The target was a bacterial thioredoxin-like fold domain-containing protein.

Target sequence: MIIKILGAGCDKCDKSYDNAVKAAADLGIEVEIEKVEDLITMMKYGIMTTPGIVVDEKVVMVGRVPKVEEFKSMIRA

Starting binder sequence: SEKEKLRRRIFFRFAMYLMNILKRLFYENNGRLSREDFREAFREAFDAAEKEFSKEDVREFRRNMSKEERREIREAIKVLLEQLREERARQN

Co-folded model of the target and the binder:
């Protein structure tokens, strides 16, 4: 499982990353969590509002910071 | 550097404004974008960036856009338009 946090240098993007890391740690599940700051990659996902949250190549959320519990739900799904 | 981080943030926000404006114009103009529509979109995107950042910082960014930054914008527009054309075709 790979979780991508898309956006460049934004506080919401950093918080989203931190929440994803905590969610994986709390569940004891090994998940690759990647920050992606590439405009073209974002456009290929159709993301035009940051942060963008992509789980295994599916866009699951844009434009707000997922809570830790929301990331846990994404990981368990 | 802090200046490089600021330029990248301005670039990214400008690009997001631009893509959103182009999408709006695409649908308002029935899937057609004229050269004037692009000029208006760029102007509006820079104006939006000037409201979020300082006018001086955005004008500096605009004056000094690199060849690579311009190439990234062109490619982003190409990807956007391909997606919008596909989306519109599916709705018809």
């Amino acid at each position: 499982m790979i979780i991508k946090i898309l956006g460049a240098g934004c506080d919401k993007c950093d918080k989203s990353y931190d929440n994803a890391v905590k969610a994986a740690a709390d569940l004891g599940i090994e998940v690759e969590i990647e920050k992606v700051e590439d405009l073209i990659t974002m456009m290929k996902y159709g993301i035009m509002t940051t942060p963008g949250i992509v789980v295994d190549e599916k866009v699951v959320m844009v434009g707000r910071v997922p809570k830790v519990e929301e990331f846990k739900s994404m990981i368990r799904a | 550097s802090e200046k490089e981080k600021l330029r990248r943030r301005i670039f990214f926000r400008f690009a997001m404004y631009l893509m959103n404006i182009l999408k709006r114009l695409f649908y308002e103009n029935n899937g057609r974008l004229s050269r004037e529509d692009f000029r208006e979109a760029f102007r509006e995107a820079f104006d939006a960036a000037e409201k979020e950042f300082s006018k001086e910082d955005v004008r500096e960014f605009r004056r000094n856009m690199s060849k690579e930054e311009r190439r990234e914008i062109r490619e982003a527009i190409k990807v956007l338009l391909e997606q919008l054309r596909e989306e519109r075709a599916r709705q018809n």

All structures and binding outcomes here were computed, and none was measured in an experiment.

## Variant 1: positions 12 and 75

With histidine in place of Phe12 in binder helix 1 and valine in place of Glu75 in helix 4, the design was about as likely to bind as the start, by the model. Phe12 had covered the target's Gly7, Ala8, Leu39, Met42 and Thr50, whereas the more polar histidine kept only Ala8. Val75 still met target Ile40. New contacts, including a salt bridge from binder Arg8 to target Glu37, may have offset the lost packing. The starting design remained the incumbent, the best so far and the base for the next variant.

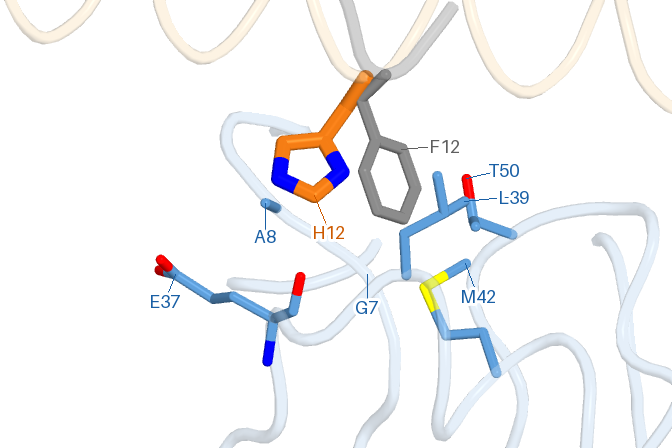
Histidine (orange) in place of Phe12 (gray), with target residues including Ala8, Leu39 and Met42 in blue. These views use one predicted model apiece and draw its polar contacts as dashes; the discussion ignores those that don't recur across predictions.

## Variant 2: positions 5, 12 and 23

Helix 1 received arginine in place of Lys5, leucine in place of Phe12 and arginine in place of Lys23. The predicted likelihood of binding was essentially unchanged, and the incumbent stayed. Position 5 had no lasting target contact either way, and Arg23 lay against target Met48 as lysine had. Leu12 kept only the target's Ala8 and Leu39, again suggesting that phenylalanine's broad reach was dispensable.

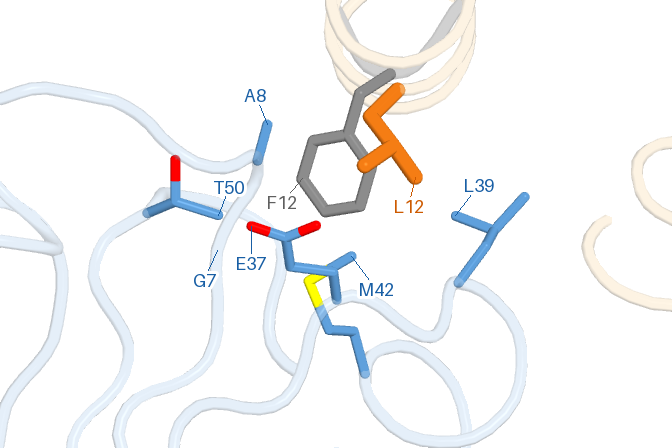
Leucine in place of Phe12, beside target Ala8, Leu39 and Met42.

## Variant 3: positions 8 and 9

Tryptophan in place of Arg8 and leucine in place of Arg9, both in helix 1, made the design less likely to bind, by the model. The arginines had formed hydrogen bonds to the backbone of target Glu37 and Gly9, respectively. Their replacements only rested against these loops, probably a poor exchange where exposed backbone offers polar partners.

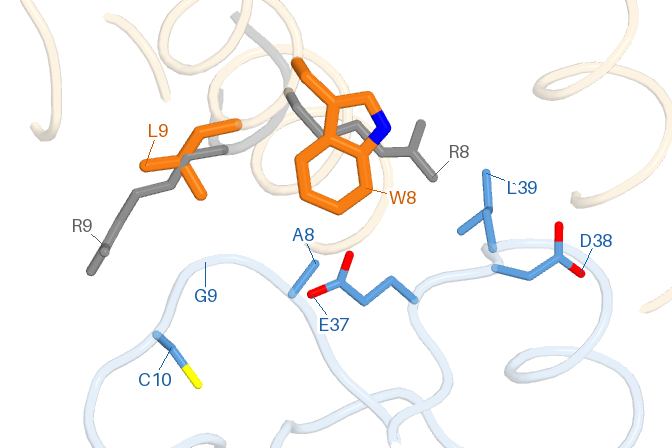
Tryptophan in place of Arg8 and leucine in place of Arg9, near target Ala8, Gly9 and Glu37.

## Variant 4: positions 76 and 79

Helix 4 took tyrosine in place of Ala76 and glutamine in place of Val79, and the model judged binding far less likely. Ala76 had sat against target Leu39, and Val79 against target Met43 and Lys44. The variant could not be placed reliably on the target. Crowding by tyrosine and loss of valine's nonpolar surface were both plausible causes.

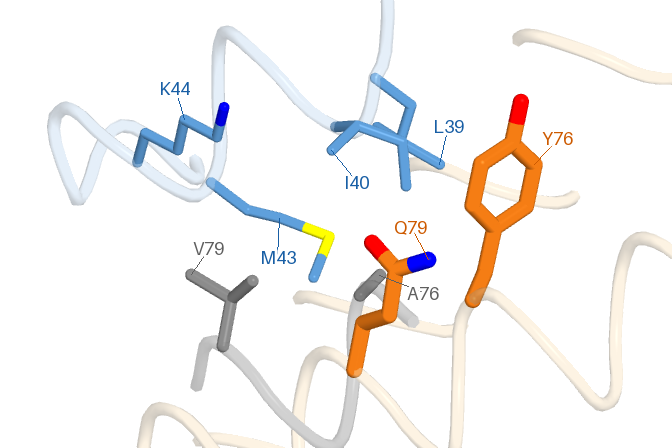
Tyrosine in place of Ala76 and glutamine in place of Val79, with target Leu39, Met43 and Lys44.

## Variant 5: positions 76 and 80

Glutamine in place of Ala76 and asparagine in place of Leu80 left the design far less likely to bind in the model. These helix 4 positions had touched target Leu39 and Met43, respectively. No dependable complex emerged, but burying amides without hydrogen-bond partners is generally costly and may have been the problem.

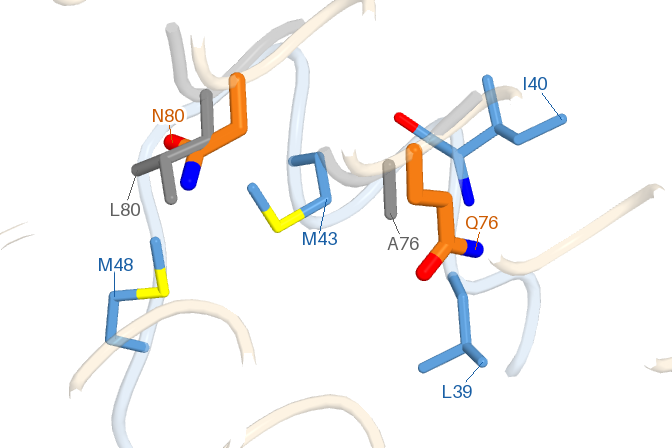
Glutamine in place of Ala76 and asparagine in place of Leu80, with target Leu39 and Met43.

## Variant 6: positions 12, 72 and 83

This variant combined leucine in place of Phe12 with two helix 4 changes, glutamine in place of Glu72 and arginine in place of Gln83. By the model it was more likely to bind, and it became the incumbent with all three changes.

Gln83 had hydrogen-bonded to the backbone of target Met43 and Lys44. The longer arginine kept the Lys44 bond and reached target Gly46. Leu12 met the target's Ala8 and Glu37, while position 72 still only grazed the target. Since Leu12 had also appeared in the neutral variant 2, Arg83 was a plausible contributor, though no variant isolated it.

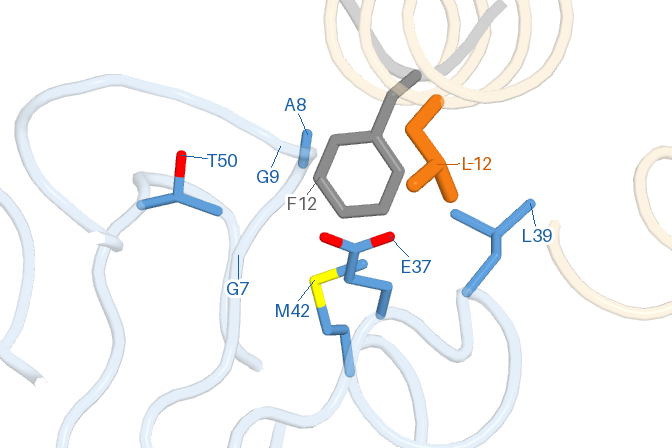
Leucine in place of Phe12, with target Ala8, Glu37 and Leu39.

## Variant 7: positions 11 and 15

With tyrosine in place of Phe11 and glutamate in place of Ala15 in helix 1, modelled binding was far less likely than for the new incumbent. Tyr11 lost phenylalanine's faint touch on target Leu39, and Glu15 set a charge against that same hydrophobic residue. Binder Met16 and Met19 both lost target Met43, suggesting that the disturbance spread along the helix.

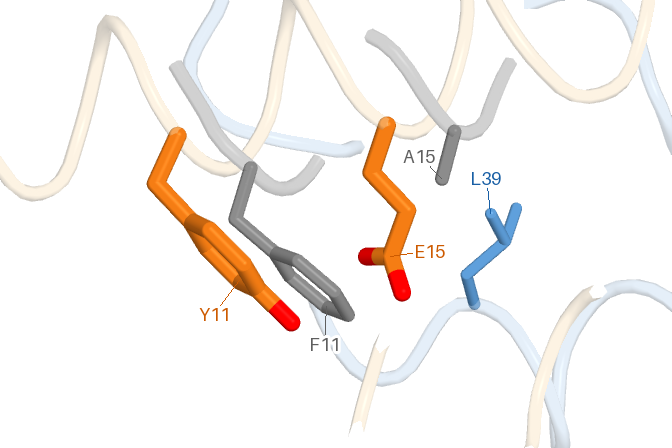
Glutamate in place of Ala15 and tyrosine in place of Phe11, around target Leu39.

## Variant 8: positions 9, 80 and 83

The changes were asparagine in place of Arg9, valine in place of Leu80 and histidine in place of Arg83. The model found this design less likely to bind. Asn9 lost the hydrogen bond to target Gly9, and His83 bonded to the backbone of target Met43 instead of Lys44. Val80 still made nonpolar contact, with target Met43 and Met48. The shorter reach at positions 9 and 83 may have mattered.

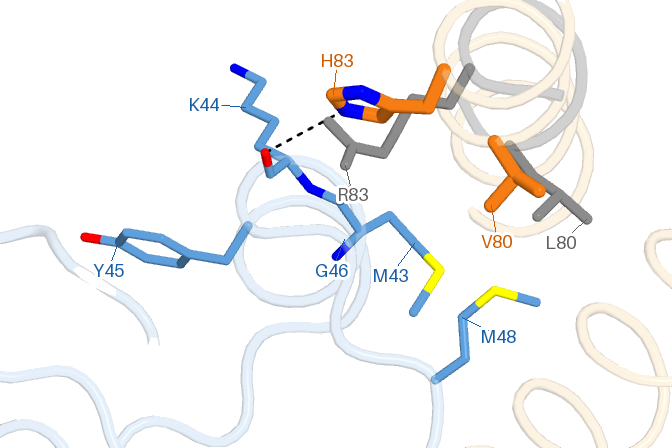
Histidine in place of Arg83 and valine in place of Leu80, near target Met43, Lys44 and Met48.

## Variant 9: positions 9, 12 and 83

Threonine in place of Arg9, tyrosine in place of Leu12 and serine in place of Arg83 lowered the predicted likelihood of binding. Tyr12 added contact with target Leu39 and a hydrogen bond to the backbone of target Glu37. However, Thr9 only brushed target Gly9 and Ser83 had no persistent partner, losses that apparently outweighed the gains.

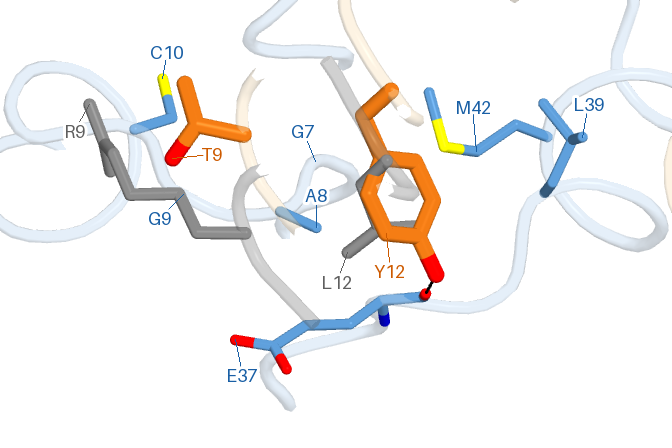
Tyrosine in place of Leu12 and threonine in place of Arg9, with target Gly9, Glu37 and Leu39.

## Variant 10: positions 16 and 23

Carrying glutamine in place of Met16 and methionine in place of Lys23 in helix 1, the design was far less likely to bind, by the model. Met16 had nestled among the target's Met42, Met43 and Met48, but glutamine merely skimmed its Ala8 and Thr50. Met23 preserved the contact with target Met48, so the loss of hydrophobic packing at position 16 seemed the likelier cause.

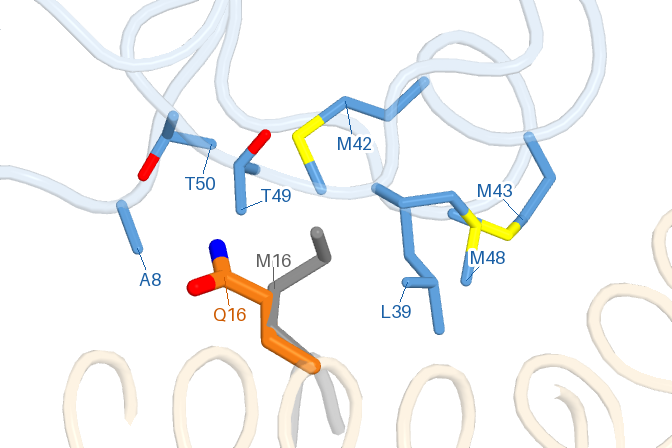
Glutamine in place of Met16, with target Met42, Met43, Met48 and Thr50.

## Variant 11: positions 13, 20 and 83

Methionine in place of Arg13 and leucine in place of Asn20, in helix 1, accompanied methionine in place of Arg83. Binding became far less likely in the model. Position 13 lost target Ala8. Leu20 still touched target Met48 but could not hydrogen-bond to its backbone, and Met83 gave up the bond to target Lys44. As in variant 3, nonpolar side chains appeared to be poor substitutes for hydrogen-bond donors.

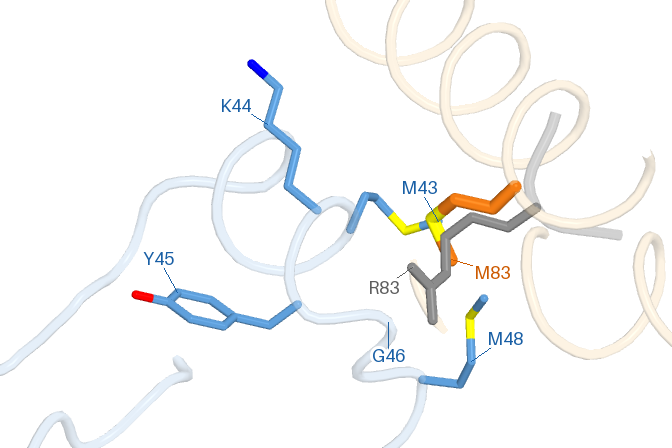
Methionine in place of Arg83, near target Met43, Lys44 and Gly46.

## Variant 12: positions 16 and 83

Tyrosine in place of Met16 and isoleucine in place of Arg83 gave a design the model considered far less likely to bind. Tyr16 made only glancing contacts, perhaps because a rigid ring could not settle among the target's methionines. Ile83 lost the hydrogen bond to the backbone of target Lys44, so either change could have been responsible.

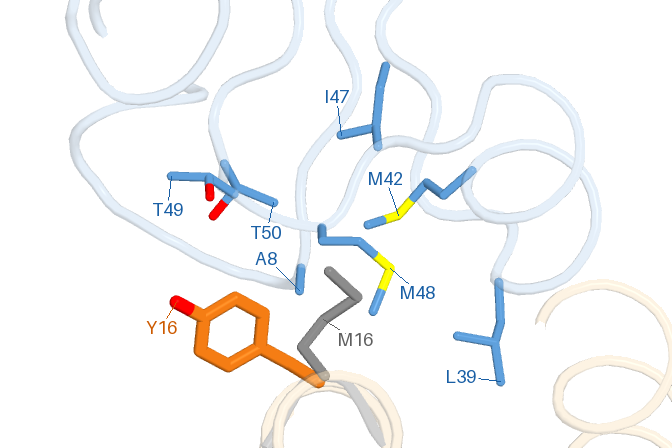
Tyrosine in place of Met16, with target Met42, Met48, Thr49 and Thr50.

## Variant 13: positions 12, 76 and 80

This design had tyrosine in place of Leu12, phenylalanine in place of Ala76 and glutamate in place of Leu80. It was predicted to be far less likely to bind. Its position on the target was too uncertain to assign contacts. In the incumbent, Ala76 had met target Leu39 and Leu80 target Met48, so bulk at the former site and charge at the latter were reasonable suspects.

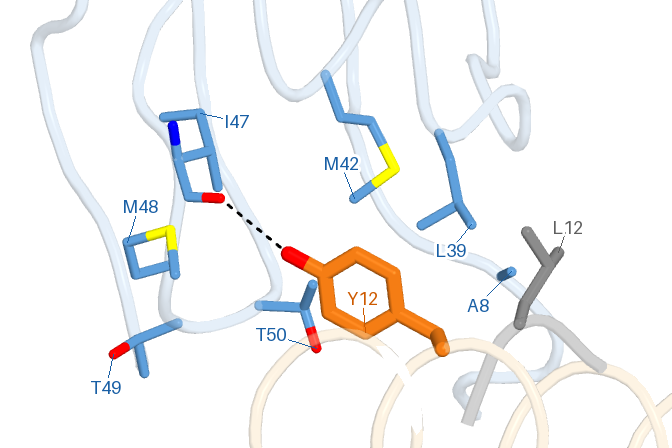
Tyrosine in place of Leu12, with target Ala8, Leu39 and Met42.

## Variant 14: positions 16 and 79

Leucine in place of Met16 and isoleucine in place of Val79 made the design more likely to bind, by the model, and both passed into the new incumbent. Leu16 kept target Met42 and Met48 but not Met43, while Ile79 kept target Met43 but not Lys44. Elsewhere, binder Phe11 and Leu12 gained packing against target Leu39, and binder Gln72 against target Ile40.

Both changes preserved hydrophobic character while altering shape, which may have let the two helices seat better. Their separate contributions were unknown.

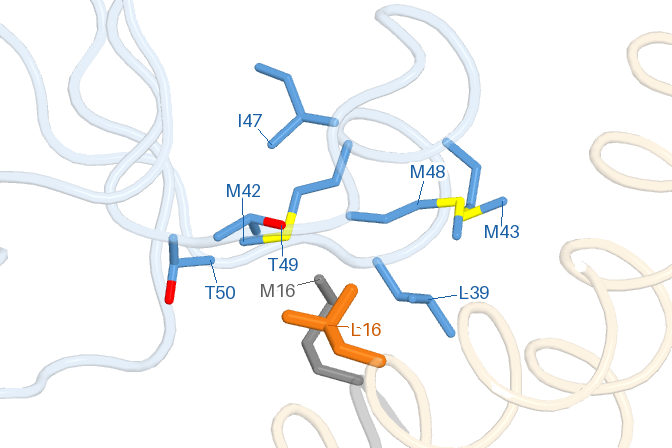
Leucine in place of Met16, among target Met42, Met43 and Met48.

## Variant 15: positions 12 and 83

With lysine in place of Leu12 and asparagine in place of Arg83, the model rated binding less likely than for the updated incumbent. Lys12 formed a salt bridge with target Glu37 but left target Leu39, and binder Arg8 lost its bond to the Glu37 backbone. Arg83 had by now bonded to the backbone of both target Met43 and Lys44, whereas asparagine reached only Met43. The new charge pair seemingly did not repay these losses.

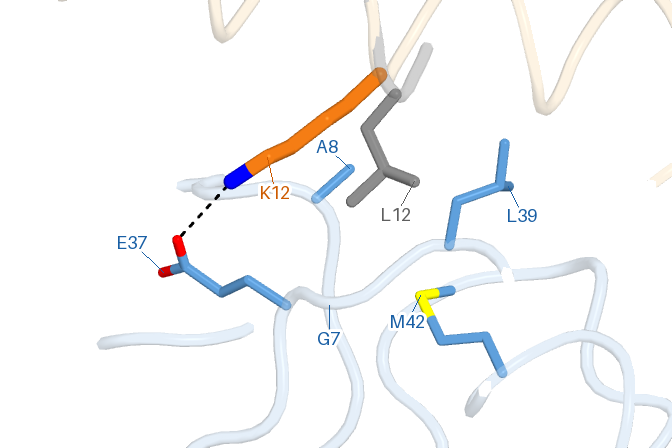
Lysine in place of Leu12, near target Ala8, Glu37 and Leu39.

## Variant 16: positions 79 and 83

Helix 4 received tryptophan in place of Ile79 and glutamine in place of Arg83, and the predicted likelihood of binding fell sharply. Trp79 lay on target Met43 and Lys44, but Gln83 made no stable contact and binder Leu80 lost target Met48. Glutamine at 83 had hydrogen-bonded to the target in the starting design, so the bulky tryptophan may have held this end of the helix away.

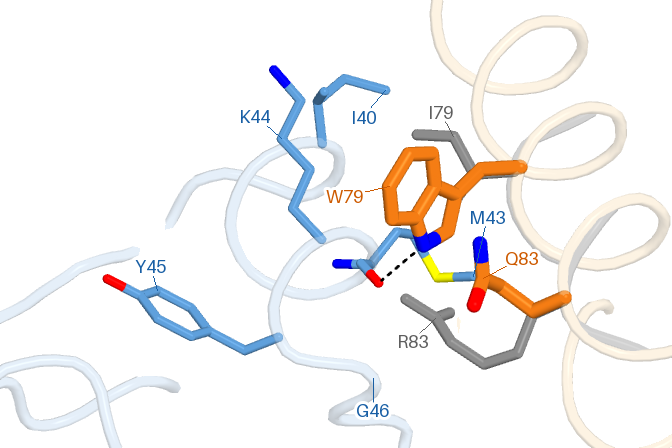
Tryptophan in place of Ile79 and glutamine in place of Arg83, with target Met43, Lys44 and Gly46.

## Variant 17: positions 9, 16 and 72

Tyrosine in place of Arg9, serine in place of Leu16 and phenylalanine in place of Gln72 made binding far less likely, by the model. No trustworthy arrangement of the complex was found. Small, polar serine probably could not replace leucine against target Met42 and Met48, although the new rings, at sites that had bordered target Gly9 and Ile40, could also have contributed.

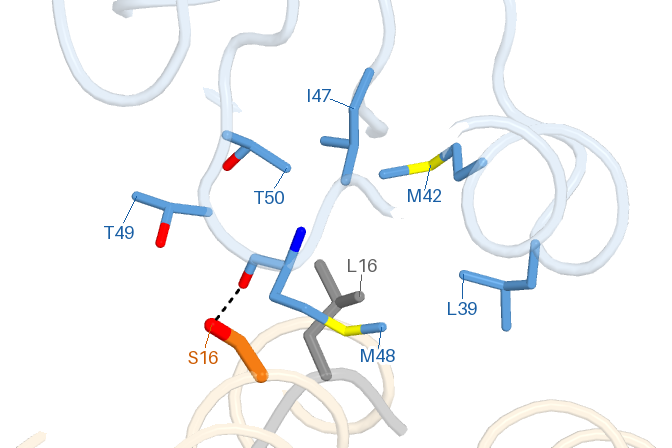
Serine in place of Leu16, with target Met42 and Met48.

## Variant 18: positions 76, 79 and 80

Phenylalanine in place of Ala76, leucine in place of Ile79 and methionine in place of Leu80 reshaped helix 4. According to the model, the result was far less likely to bind. All three still touched the target, and Phe76 reached its Met43 as well as Leu39. On binder helix 1, however, Leu16 lost target Met48 and Met19 lost target Met43. Extra bulk on one helix may have unseated the other.

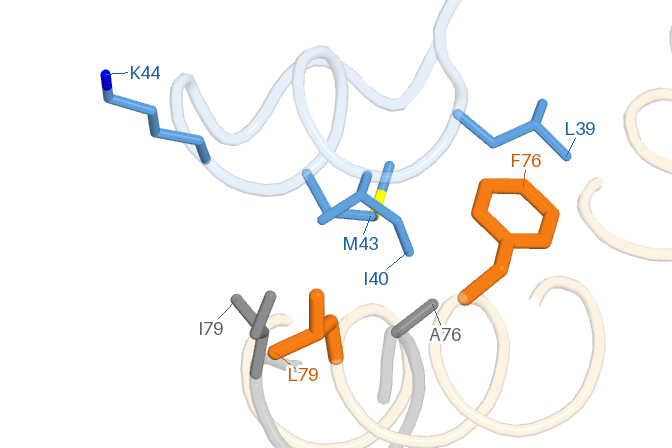
Phenylalanine in place of Ala76 and leucine in place of Ile79, near target Leu39, Ile40 and Met43.

## Variant 19: positions 11, 15 and 80

Given tryptophan in place of Phe11, leucine in place of Ala15 and serine in place of Leu80, the design was far less likely to bind in the model. The complex was too uncertain to interpret. Larger residues at 11 and 15 may have crowded target Leu39, while serine would have offered little of leucine's packing against target Met43 and Met48.

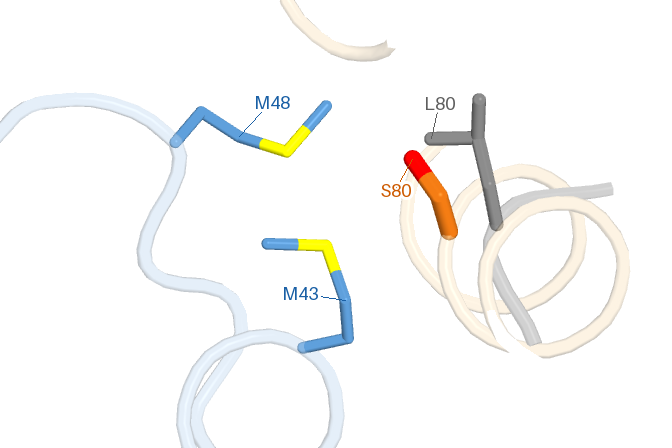
Serine in place of Leu80, with target Met43 and Met48.

## The resulting design

Variant 14 was the best overall and, by the model, far more likely to bind than the start, with a confidently predicted interface. It carried leucine in place of both Phe12 and Met16, glutamine in place of Glu72, isoleucine in place of Val79 and arginine in place of Gln83.

Final binder sequence: SEKEKLRRRIFLRFALYLMNILKRLFYENNGRLSREDFREAFREAFDAAEKEFSKEDVREFRRNMSKEERRQIREAIKILLERLREERARQN

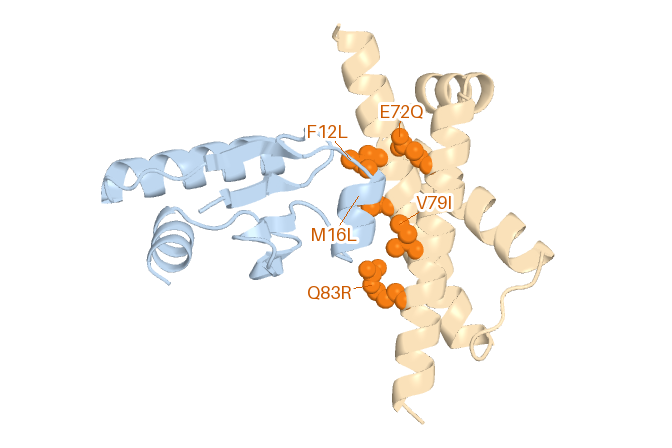
The final complex, with the target pale blue, the binder pale orange and the side chains that differ from the start as orange spheres.

## What the predictions favored

Changes always came in groups, so preferences at single positions were inferred. The predictions favored a closely fitted hydrophobic face, shared between binder helices 1 and 4, over the target's Leu39, Met42, Met43 and Met48. On the binder, this meant small alanines at 15 and 76, medium aliphatic side chains at 16, 79 and 80, and support from Phe11 and Met19. Position 12 was more tolerant, and leucine sufficed.

Around that face, the model favored hydrogen-bond donors able to reach the target's backbone: binder Arg8 to target Glu37, binder Asn20 to target Met48, and binder Arg83 to target Met43 and Lys44. Every variant that replaced binder Arg9 also fared worse, although it made only light contact in the final design.

The binder changes to avoid, by these predictions, were larger residues at 15 or 76, polar or charged residues in the hydrophobic face, bulky rings at 16 or 79, and short or nonpolar replacements for the surrounding donors.